The surface this binder covers on 2-amino-4-hydroxy-6-hydroxymethyldihydropteridine pyrophosphokinase from Euryhalocaulis takes in one face of a helix, the loop before it, the neighbouring strands and a loop near the C-terminus. Arginines are plentiful here, interspersed with leucine, isoleucine and proline. The binder, a 74-residue miniprotein, meets this surface with two helices. All structures and changes in binding described here come from calculation, not experiment.

Target sequence: MIIIALGGNRPFQGRPPEITLLKAIRALPEKGDVAVVARSGLWRSPAWPDPADPPYANAAARIETSLAPEALMTRLLEVEKAFGRDRAGEARWSSRTLDLDLIDYDGRTATGEHLTLPHPRAHKRAFVLAPVLDIAPEWSHPAHGRARSVLESLPGEARVGLSRLRLSPSQTHKRS

Starting binder: SLLEEFEEFIEEFLENFFEILMALYNEMMKELKKGKKSPKEVLEEFMEDVDDLIDFYMEEFEKYMKEMEKRLKQ

Predicted complex (target, then binder):
């Protein structure tokens, strides 16, 4: 399966990052050569390295495409630019308005200057694995095994503050 | 109880929805005060964002209701 991760922690054109992610998912199929097969819920994670920065919105999408992995990466970069380009001389902090990562492409392995498959850090990132499990609960990382087991084995620090917007993630929420 | 779980889900669902909706509303008001775009253009942009938000939350609600139906089967 082909899996894309989405993230952002800065407003784009005044809109919250959650809206940016939803609009980015809608933009993926606009040229007719990508189909979005499944979309995750919206997740929040603490910013790193400084958790005082705005929290990230995170999501994942499963897609189908005729694009080769390299062409798909080019398409993802085009979508990032569309959601991170301020016009008329505004400040250029936009690299954090939208990040699109290719997580897996049919279990392929590739190493190059512009593309590494599977994604080299996905297996260490709860904010990637949790949204991926929304859309692909049986997904196995080509090198690290079942994504659910990988997520469950991460240290607690890697999962601190990660929540799905639809569900309460912790009983500590319930003080009353 | 299943009722308490449903109530907690609905409360969190609505809380998250209104949080994002209020952020969109506040942006709309900022744009109206700036006066650089017509009020019609500003309202149309707001409604597009609200439509995207509603579509997302309706899909998530349907997923939840399907899961609840599975848990209620005899």
């Amino acid at each position: 399966m082909i899996i894309i991760a989405l993230g952002g922690n800065r407003p784009f054109q005044g809109r919250p990052p959650e809206i940016t992610l939803l609009k980015a998912i809608r933009a993926l199929p606009e040229k007719g050569d990508v189909a979005v097969v499944a979309r995750s819920g919206l997740w929040r994670s603490p910013a790193w390295p400084d958790p005082a920065d705005p929290p990230y919105a995170n999501a994942a999408a499963r897609i189908e495409t005729s694009l080769a992995p390299e062409a798909l990466m080019t398409r993802l970069l085009e979508v990032e630019k569309a959601f991170g380009r301020d016009r008329a001389g505004e400040a250029r902090w936009s690299s954090r308005t939208l990040d699109l990562d290719l997580i897996d492409y049919d279990g392929r392995t590739a190493t190059g200057e512009h593309l590494t498959l599977p994604h080299p850090r996905a297996h260490k990132r709860a904010f990637v694995l949790a949204p991926v499990l929304d859309i692909a609960p049986e997904w196995s990382h080509p090198a690290h095994g079942r994504a659910r087991s990988v997520l469950e084995s991460l240290p607690g620090e890697a999962r601190v503050g990660l929540s799905r917007l639809r569900l309460s993630p912790s009983q500590t929420h319930k003080r009353s | 109880s299943l009722l308490e779980e449903f109530e907690e889900f609905i409360e969190e669902f609505l809380e998250n929805f209104f949080e994002i909706l209020m952020a969109l509303y506040n942006e709309m008001m900022k744009e109206l005060k700036k006066g650089k775009k017509s009020p019609k253009e500003v309202l149309e942009e707001f409604m597009e964002d609200v439509d995207d938000l509603i579509d997302f939350y309706m899909e998530e609600f349907e997923k939840y209701m399907k899961e609840m139906e599975k848990r209620l089967k005899q």

We begin with E5D, on the binder's first helix, where Glu5 has no lasting contact with the target. The edit is predicted to be neutral. Asp5 makes no contact either, and the starting sequence remains the working design.

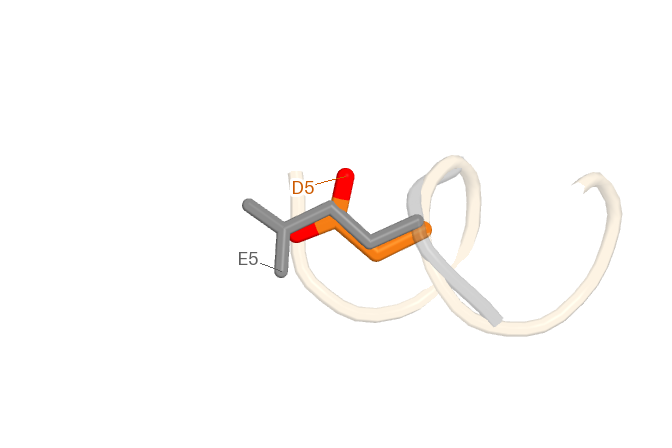
E5D, with no target residue near enough to draw; close-ups show the old side chain in gray, the new one in orange and target residues in blue. Each close-up shows one of several predicted models, with close polar atoms joined by dashes; some don't hold up in repeat predictions, and the text doesn't count them.

E12F+D49Y touches both helices. The binder's Glu12 rests against target Leu167, while Asp49, on the second helix, lies against Arg15 and Ile19 and forms salt bridges to Arg15 and Lys23. The modelled interface deteriorates, and no reliable placement emerges. Losing an acid between basic residues may be costly, but either edit could be responsible.

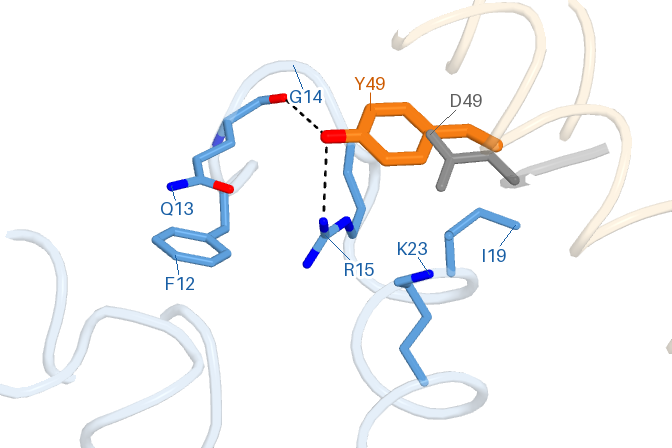
D49Y, with target Arg15, Ile19 and Lys23.

E60Q removes the charge from a second-helix glutamate that pairs with target Arg39, Arg164 and Arg166. The calculation shows no real preference, and the edit is not kept. Gln60 gives up the salt bridges and settles against target Leu167, suggesting that those exposed ion pairs contribute little net stability.

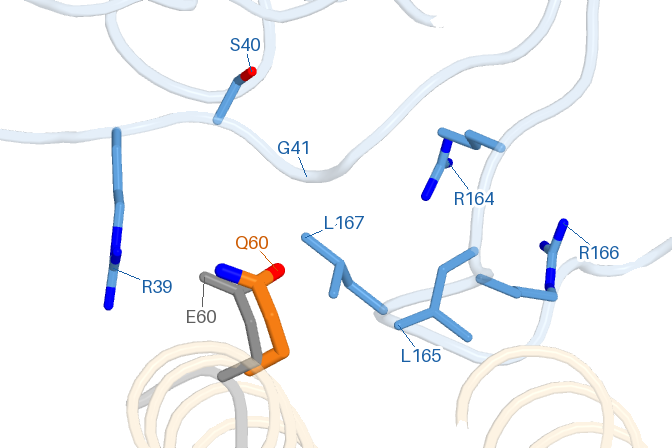
E60Q, with target Arg39, Arg164, Arg166 and Leu167.

E60Y replaces the same arginine-bound glutamate with an aromatic residue. This is predicted to destabilize the complex, and the binder's position becomes uncertain. Since glutamine is tolerated, the ring's bulk is a likelier cause than the lost charge.

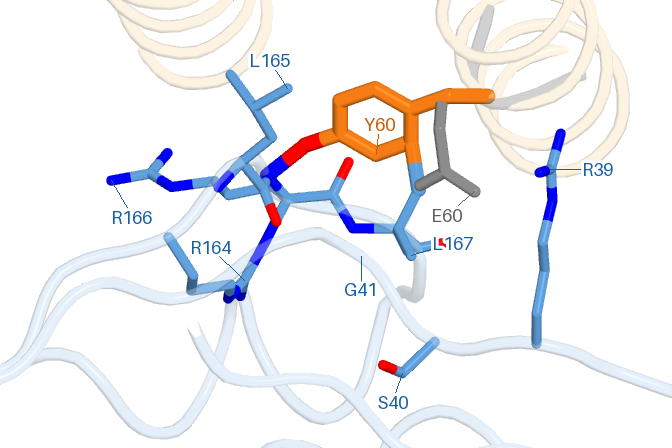
E60Y, with target Arg39, Arg164 and Arg166.

In E12Q+A23G+L53I+Y57S, binder residues Glu12, Ala23 and Leu53 start out against target Leu167, Pro16 and Ile19, respectively, and Tyr57 grazes Leu165. The variant is disfavored by the calculation and yields no dependable pose. Glycine, serine and isoleucine could weaken the helices or their packing, though the effects cannot be separated.

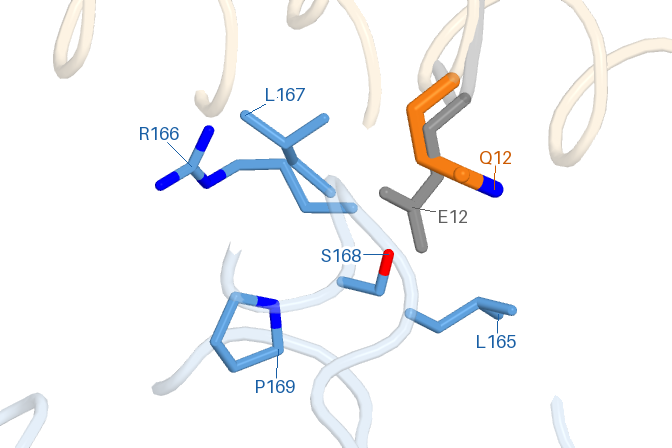
E12Q, with target Leu165, Arg166 and Leu167.

Next comes L24Q+D52P+F56Y+E60A. The binder's Leu24 touches target Pro16 and Ile19, Asp52 pairs with Lys23 and Arg26, Phe56 lies across Leu22, Arg39, Gly41 and Leu42, and Glu60 engages its arginines. The combination is predicted to be neutral and is set aside. Pro52 reaches target Leu22 and Arg26, and Tyr56 keeps the ring's contacts while hydrogen bonding to the Leu42 backbone. Gln24 retains only Ile19, and Ala60 loses touch with the target. Gains may be offsetting losses, including the usual cost of proline in a helix.

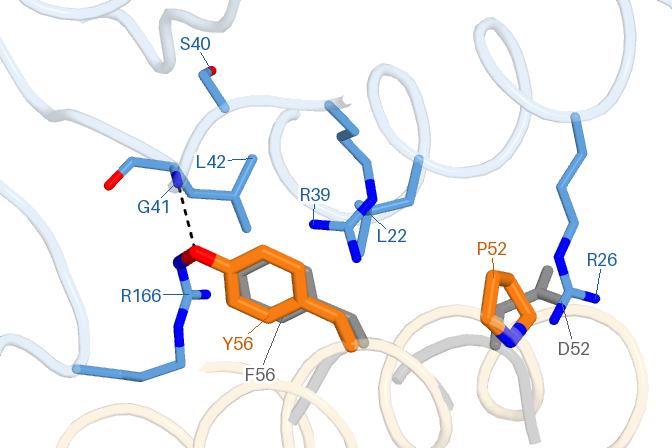
F56Y and D52P, with target Leu22, Arg26, Arg39, Gly41 and Leu42.

D52L puts a hydrocarbon side chain in place of the aspartate that pairs with target Lys23 and Arg26. It is predicted to stabilize the complex greatly and becomes the working design. Leu52 nestles against target Leu22, Lys23 and Arg26. The long stems of lysine and arginine probably form a nonpolar patch with Leu22, one that leucine can cover without the cost of desolvating a carboxylate. Leucine also suits a helix better than aspartate or proline does.

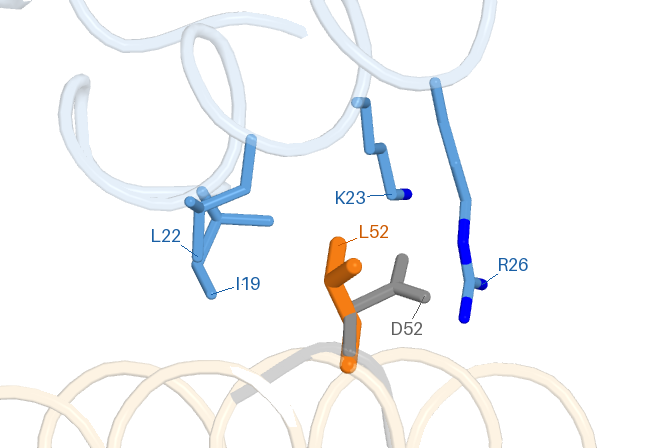
D52L, with target Ile19, Leu22, Lys23 and Arg26.

With E27Q we return to the first helix, where Glu27 leans on target Gly14. Predicted binding is essentially unchanged, so the working design stands. Gln27 makes the same contact, which apparently needs no charge.

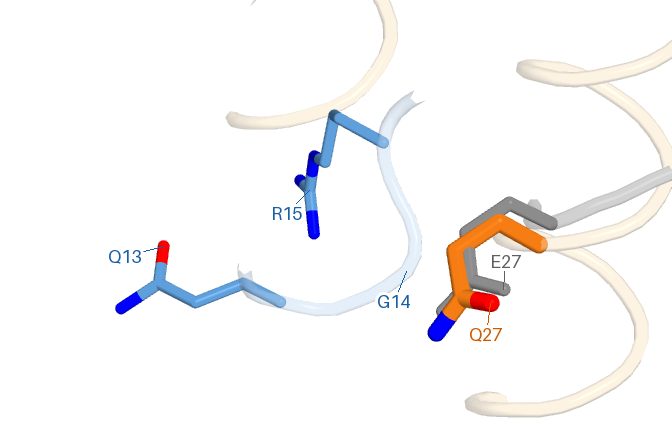
E27Q, with target Gln13, Gly14 and Arg15.

F56L removes the binder ring that spans target Leu22, Arg39, Gly41 and Leu42. The calculation strongly disfavors it. Leu56 still touches both leucines but no longer reaches Arg39 or Gly41, and the binder's Glu60 loses its salt bridge to Arg39. A broad, flat side chain seems necessary over the glycine, consistent with tyrosine preserving these contacts earlier.

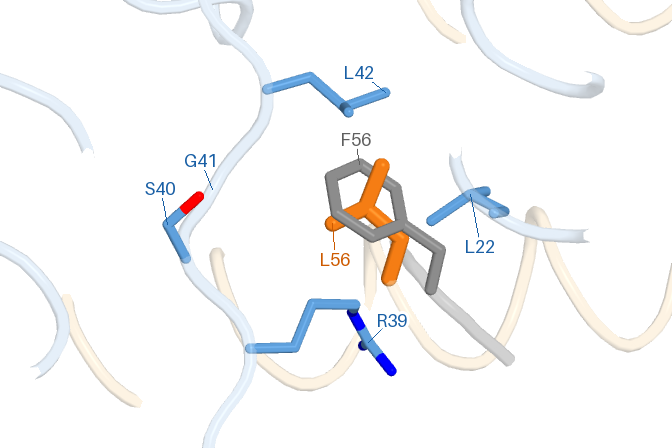
F56L, with target Leu22, Arg39, Gly41 and Leu42.

E8N alters a first-helix glutamate that has no stable partner on the target. The modelled interface neither improves nor deteriorates. Asn8 is equally unengaged and is not retained.

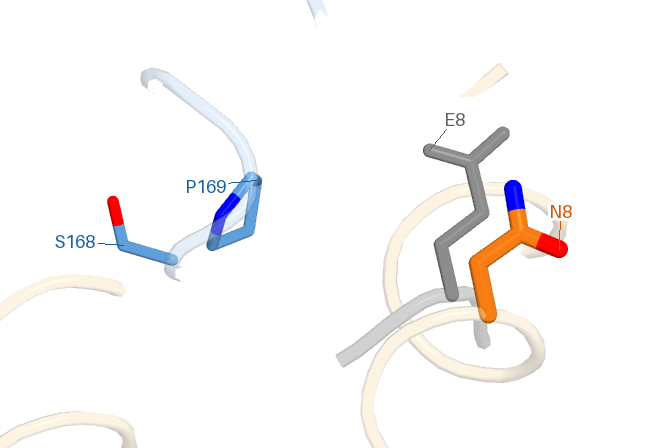
E8N, with target Ser168 and Pro169.

E48D+E60Q combines two edits on the second helix, where Glu48 makes no persistent target contact and Glu60 pairs with Arg39, Arg164 and Arg166. The pair is predicted to be beneficial, and both enter the working design. Asp48 forms a salt bridge to target Arg26, while Gln60 only brushes the surface around Arg39 and Arg164. The binder's Asp55 now pairs with Arg39, and Glu59 lies against it. Because E60Q was neutral alone, Asp48 is a tempting explanation, but that comparison predates Leu52, and E48D is not tested by itself.

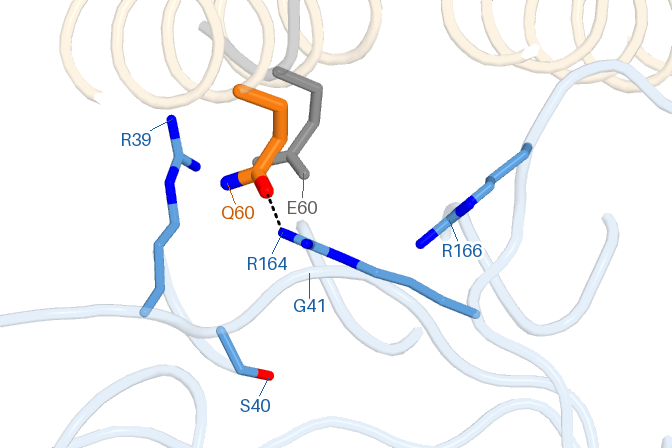
E60Q, with target Arg39, Ser40, Gly41, Arg164 and Arg166.

E12Y+D49N changes the binder's Glu12, which rests on target Leu167, and Asp49, which pairs with Arg15 and Lys23. Here the modelled interface deteriorates sharply. Tyr12 hydrogen bonds to the backbone of target Arg164 and Leu165, but binder Asn16 loses its own bond to Leu165. Asn49 hydrogen bonds to Lys23 in place of the salt bridges, and the binder's Leu52 and Asp55 lose hold of Arg26 and Arg39, respectively. The new bonds seem poor compensation, although neither edit can be singled out.

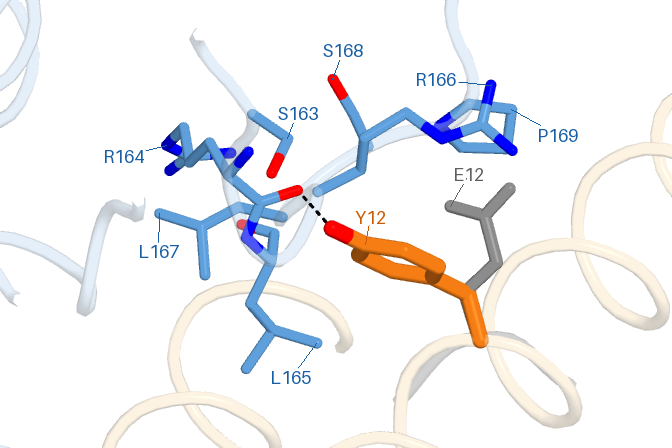
E12Y, with target Arg164, Leu165, Arg166 and Leu167.

In N16Q+E27Q+Y57H+Y64F, the binder's Asn16 initially lies along target residues 165 to 167, hydrogen bonding to the backbone of Leu165 and Arg166. Glu27 touches Gly14, and neither tyrosine has a consistent target contact. The calculation favors this variant, and all four edits are carried forward. The binder shifts, with Gln16 hydrogen bonding to the backbone of target Leu42 and contacting both Leu42 and Leu165. Phe64 meets Pro169, His57 skims Leu165, and Gln27 stays on Gly14. Binder Glu8 gains a salt bridge to Arg166, while Glu12 leaves Leu167. The longer amide and the ring against proline are plausible contributors, but the credit belongs to the set.

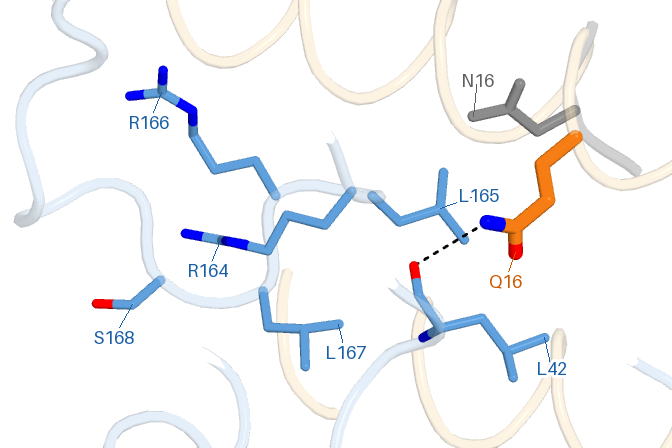
N16Q, with target Leu42, Leu165, Arg166 and Leu167.

E5D+F9Q+D49E+E59R acts on this shifted pose, in which binder Glu5 touches target Pro169, Phe9 lies against Arg166, Asp49 pairs with Arg15 and Lys23, and Glu59 pairs with Arg39. It is predicted to be deleterious. Asp5 and Gln9 lose contact with the target, and Arg59 brings a positive charge close to Arg39. Glu49 preserves the salt bridges, although binder Leu53 comes away from Ile19. Repulsion and lost packing are likely causes, in unknown proportions.

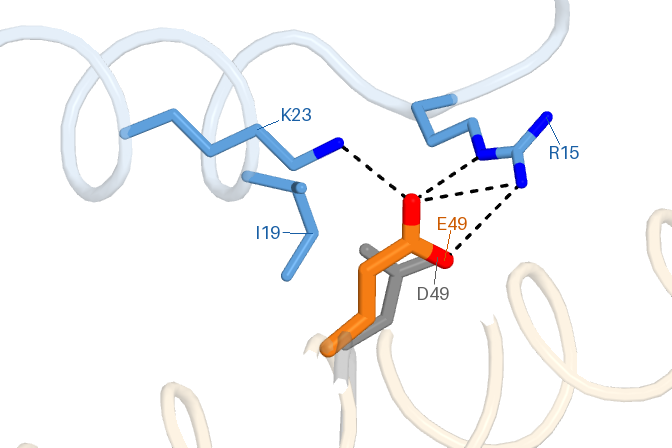
D49E, with target Arg15, Ile19 and Lys23.

E5Q neutralizes the binder glutamate beside target Pro169. The calculation is indifferent, and Glu5 stays. Gln5 has no lasting contact, and the salt bridge from binder Glu8 to Arg166 also disappears, so both interactions look dispensable.

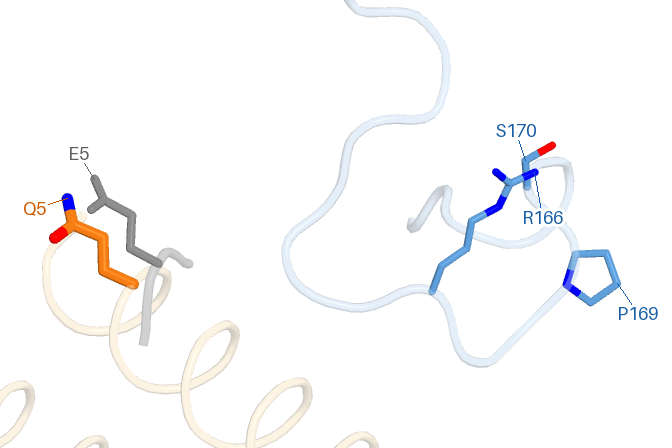
E5Q, with target Arg166, Pro169 and Ser170.

E8Y replaces the binder glutamate that pairs with target Arg166. This is predicted to be neutral and is not adopted. Tyr8 only grazes the arginine, again suggesting that the salt bridge matters little.

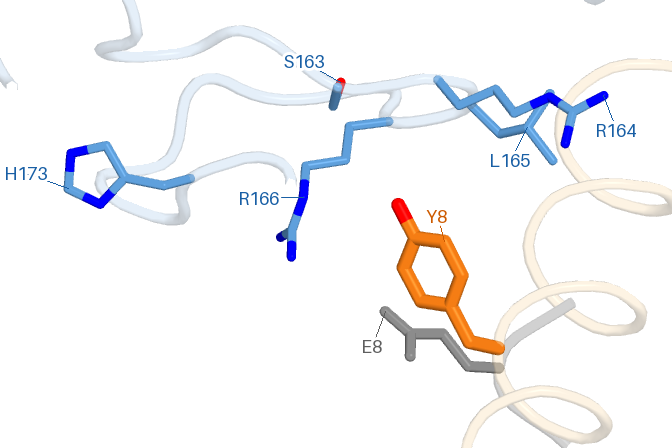
E8Y, with target Arg164, Leu165, Arg166 and His173.

The best design overall therefore carries N16Q+E27Q+E48D+D52L+Y57H+E60Q+Y64F. The calculation favors it over the start by a wide margin and models its interface with confidence.

Final binder: SLLEEFEEFIEEFLEQFFEILMALYNQMMKELKKGKKSPKEVLEEFMDDVDLLIDFHMEQFEKFMKEMEKRLKQ

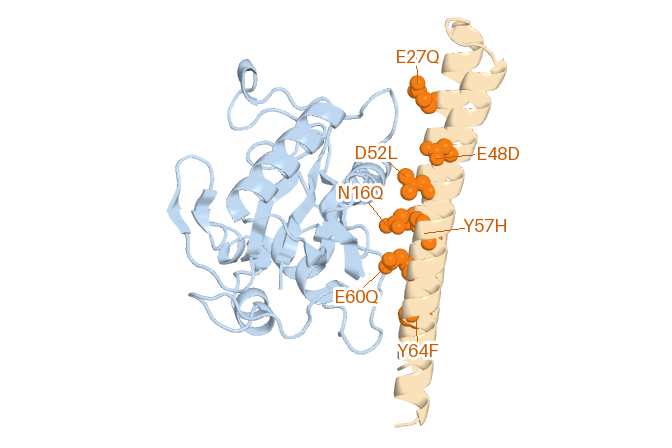
The final complex, with the target in pale blue, the binder in pale orange and side chains that differ from the start as orange spheres.

For this target, the predictions favor a nonpolar centre with acids around it. The clearest preferences are on the binder's second helix: leucine at 52, against target Leu22 and the stems of Lys23 and Arg26, and an aromatic ring at 56, across Leu22, Arg39, Gly41 and Leu42. Binder Ile20, Leu24 and Leu53 extend the nonpolar cover over target Ile19. At the rim, binder Asp48 faces Arg26, Asp49 faces Arg15 and Lys23, and Asp55 and Glu59 face Arg39. These acids, like Gln16 at the target's Leu42 backbone and Phe64 against Pro169, belong to the favored arrangement without having been tested singly.

Binder positions 5, 8 and 27 tolerate the substitutions tried individually, and position 60 can do without its charge. The calculations argue most directly against leucine at 56, tyrosine at 60 and aspartate at 52. With less certainty, since the evidence comes from combined edits, they also discourage removing the acid at 49, putting an aromatic residue at 12, or placing a positive charge at 59 opposite target Arg39.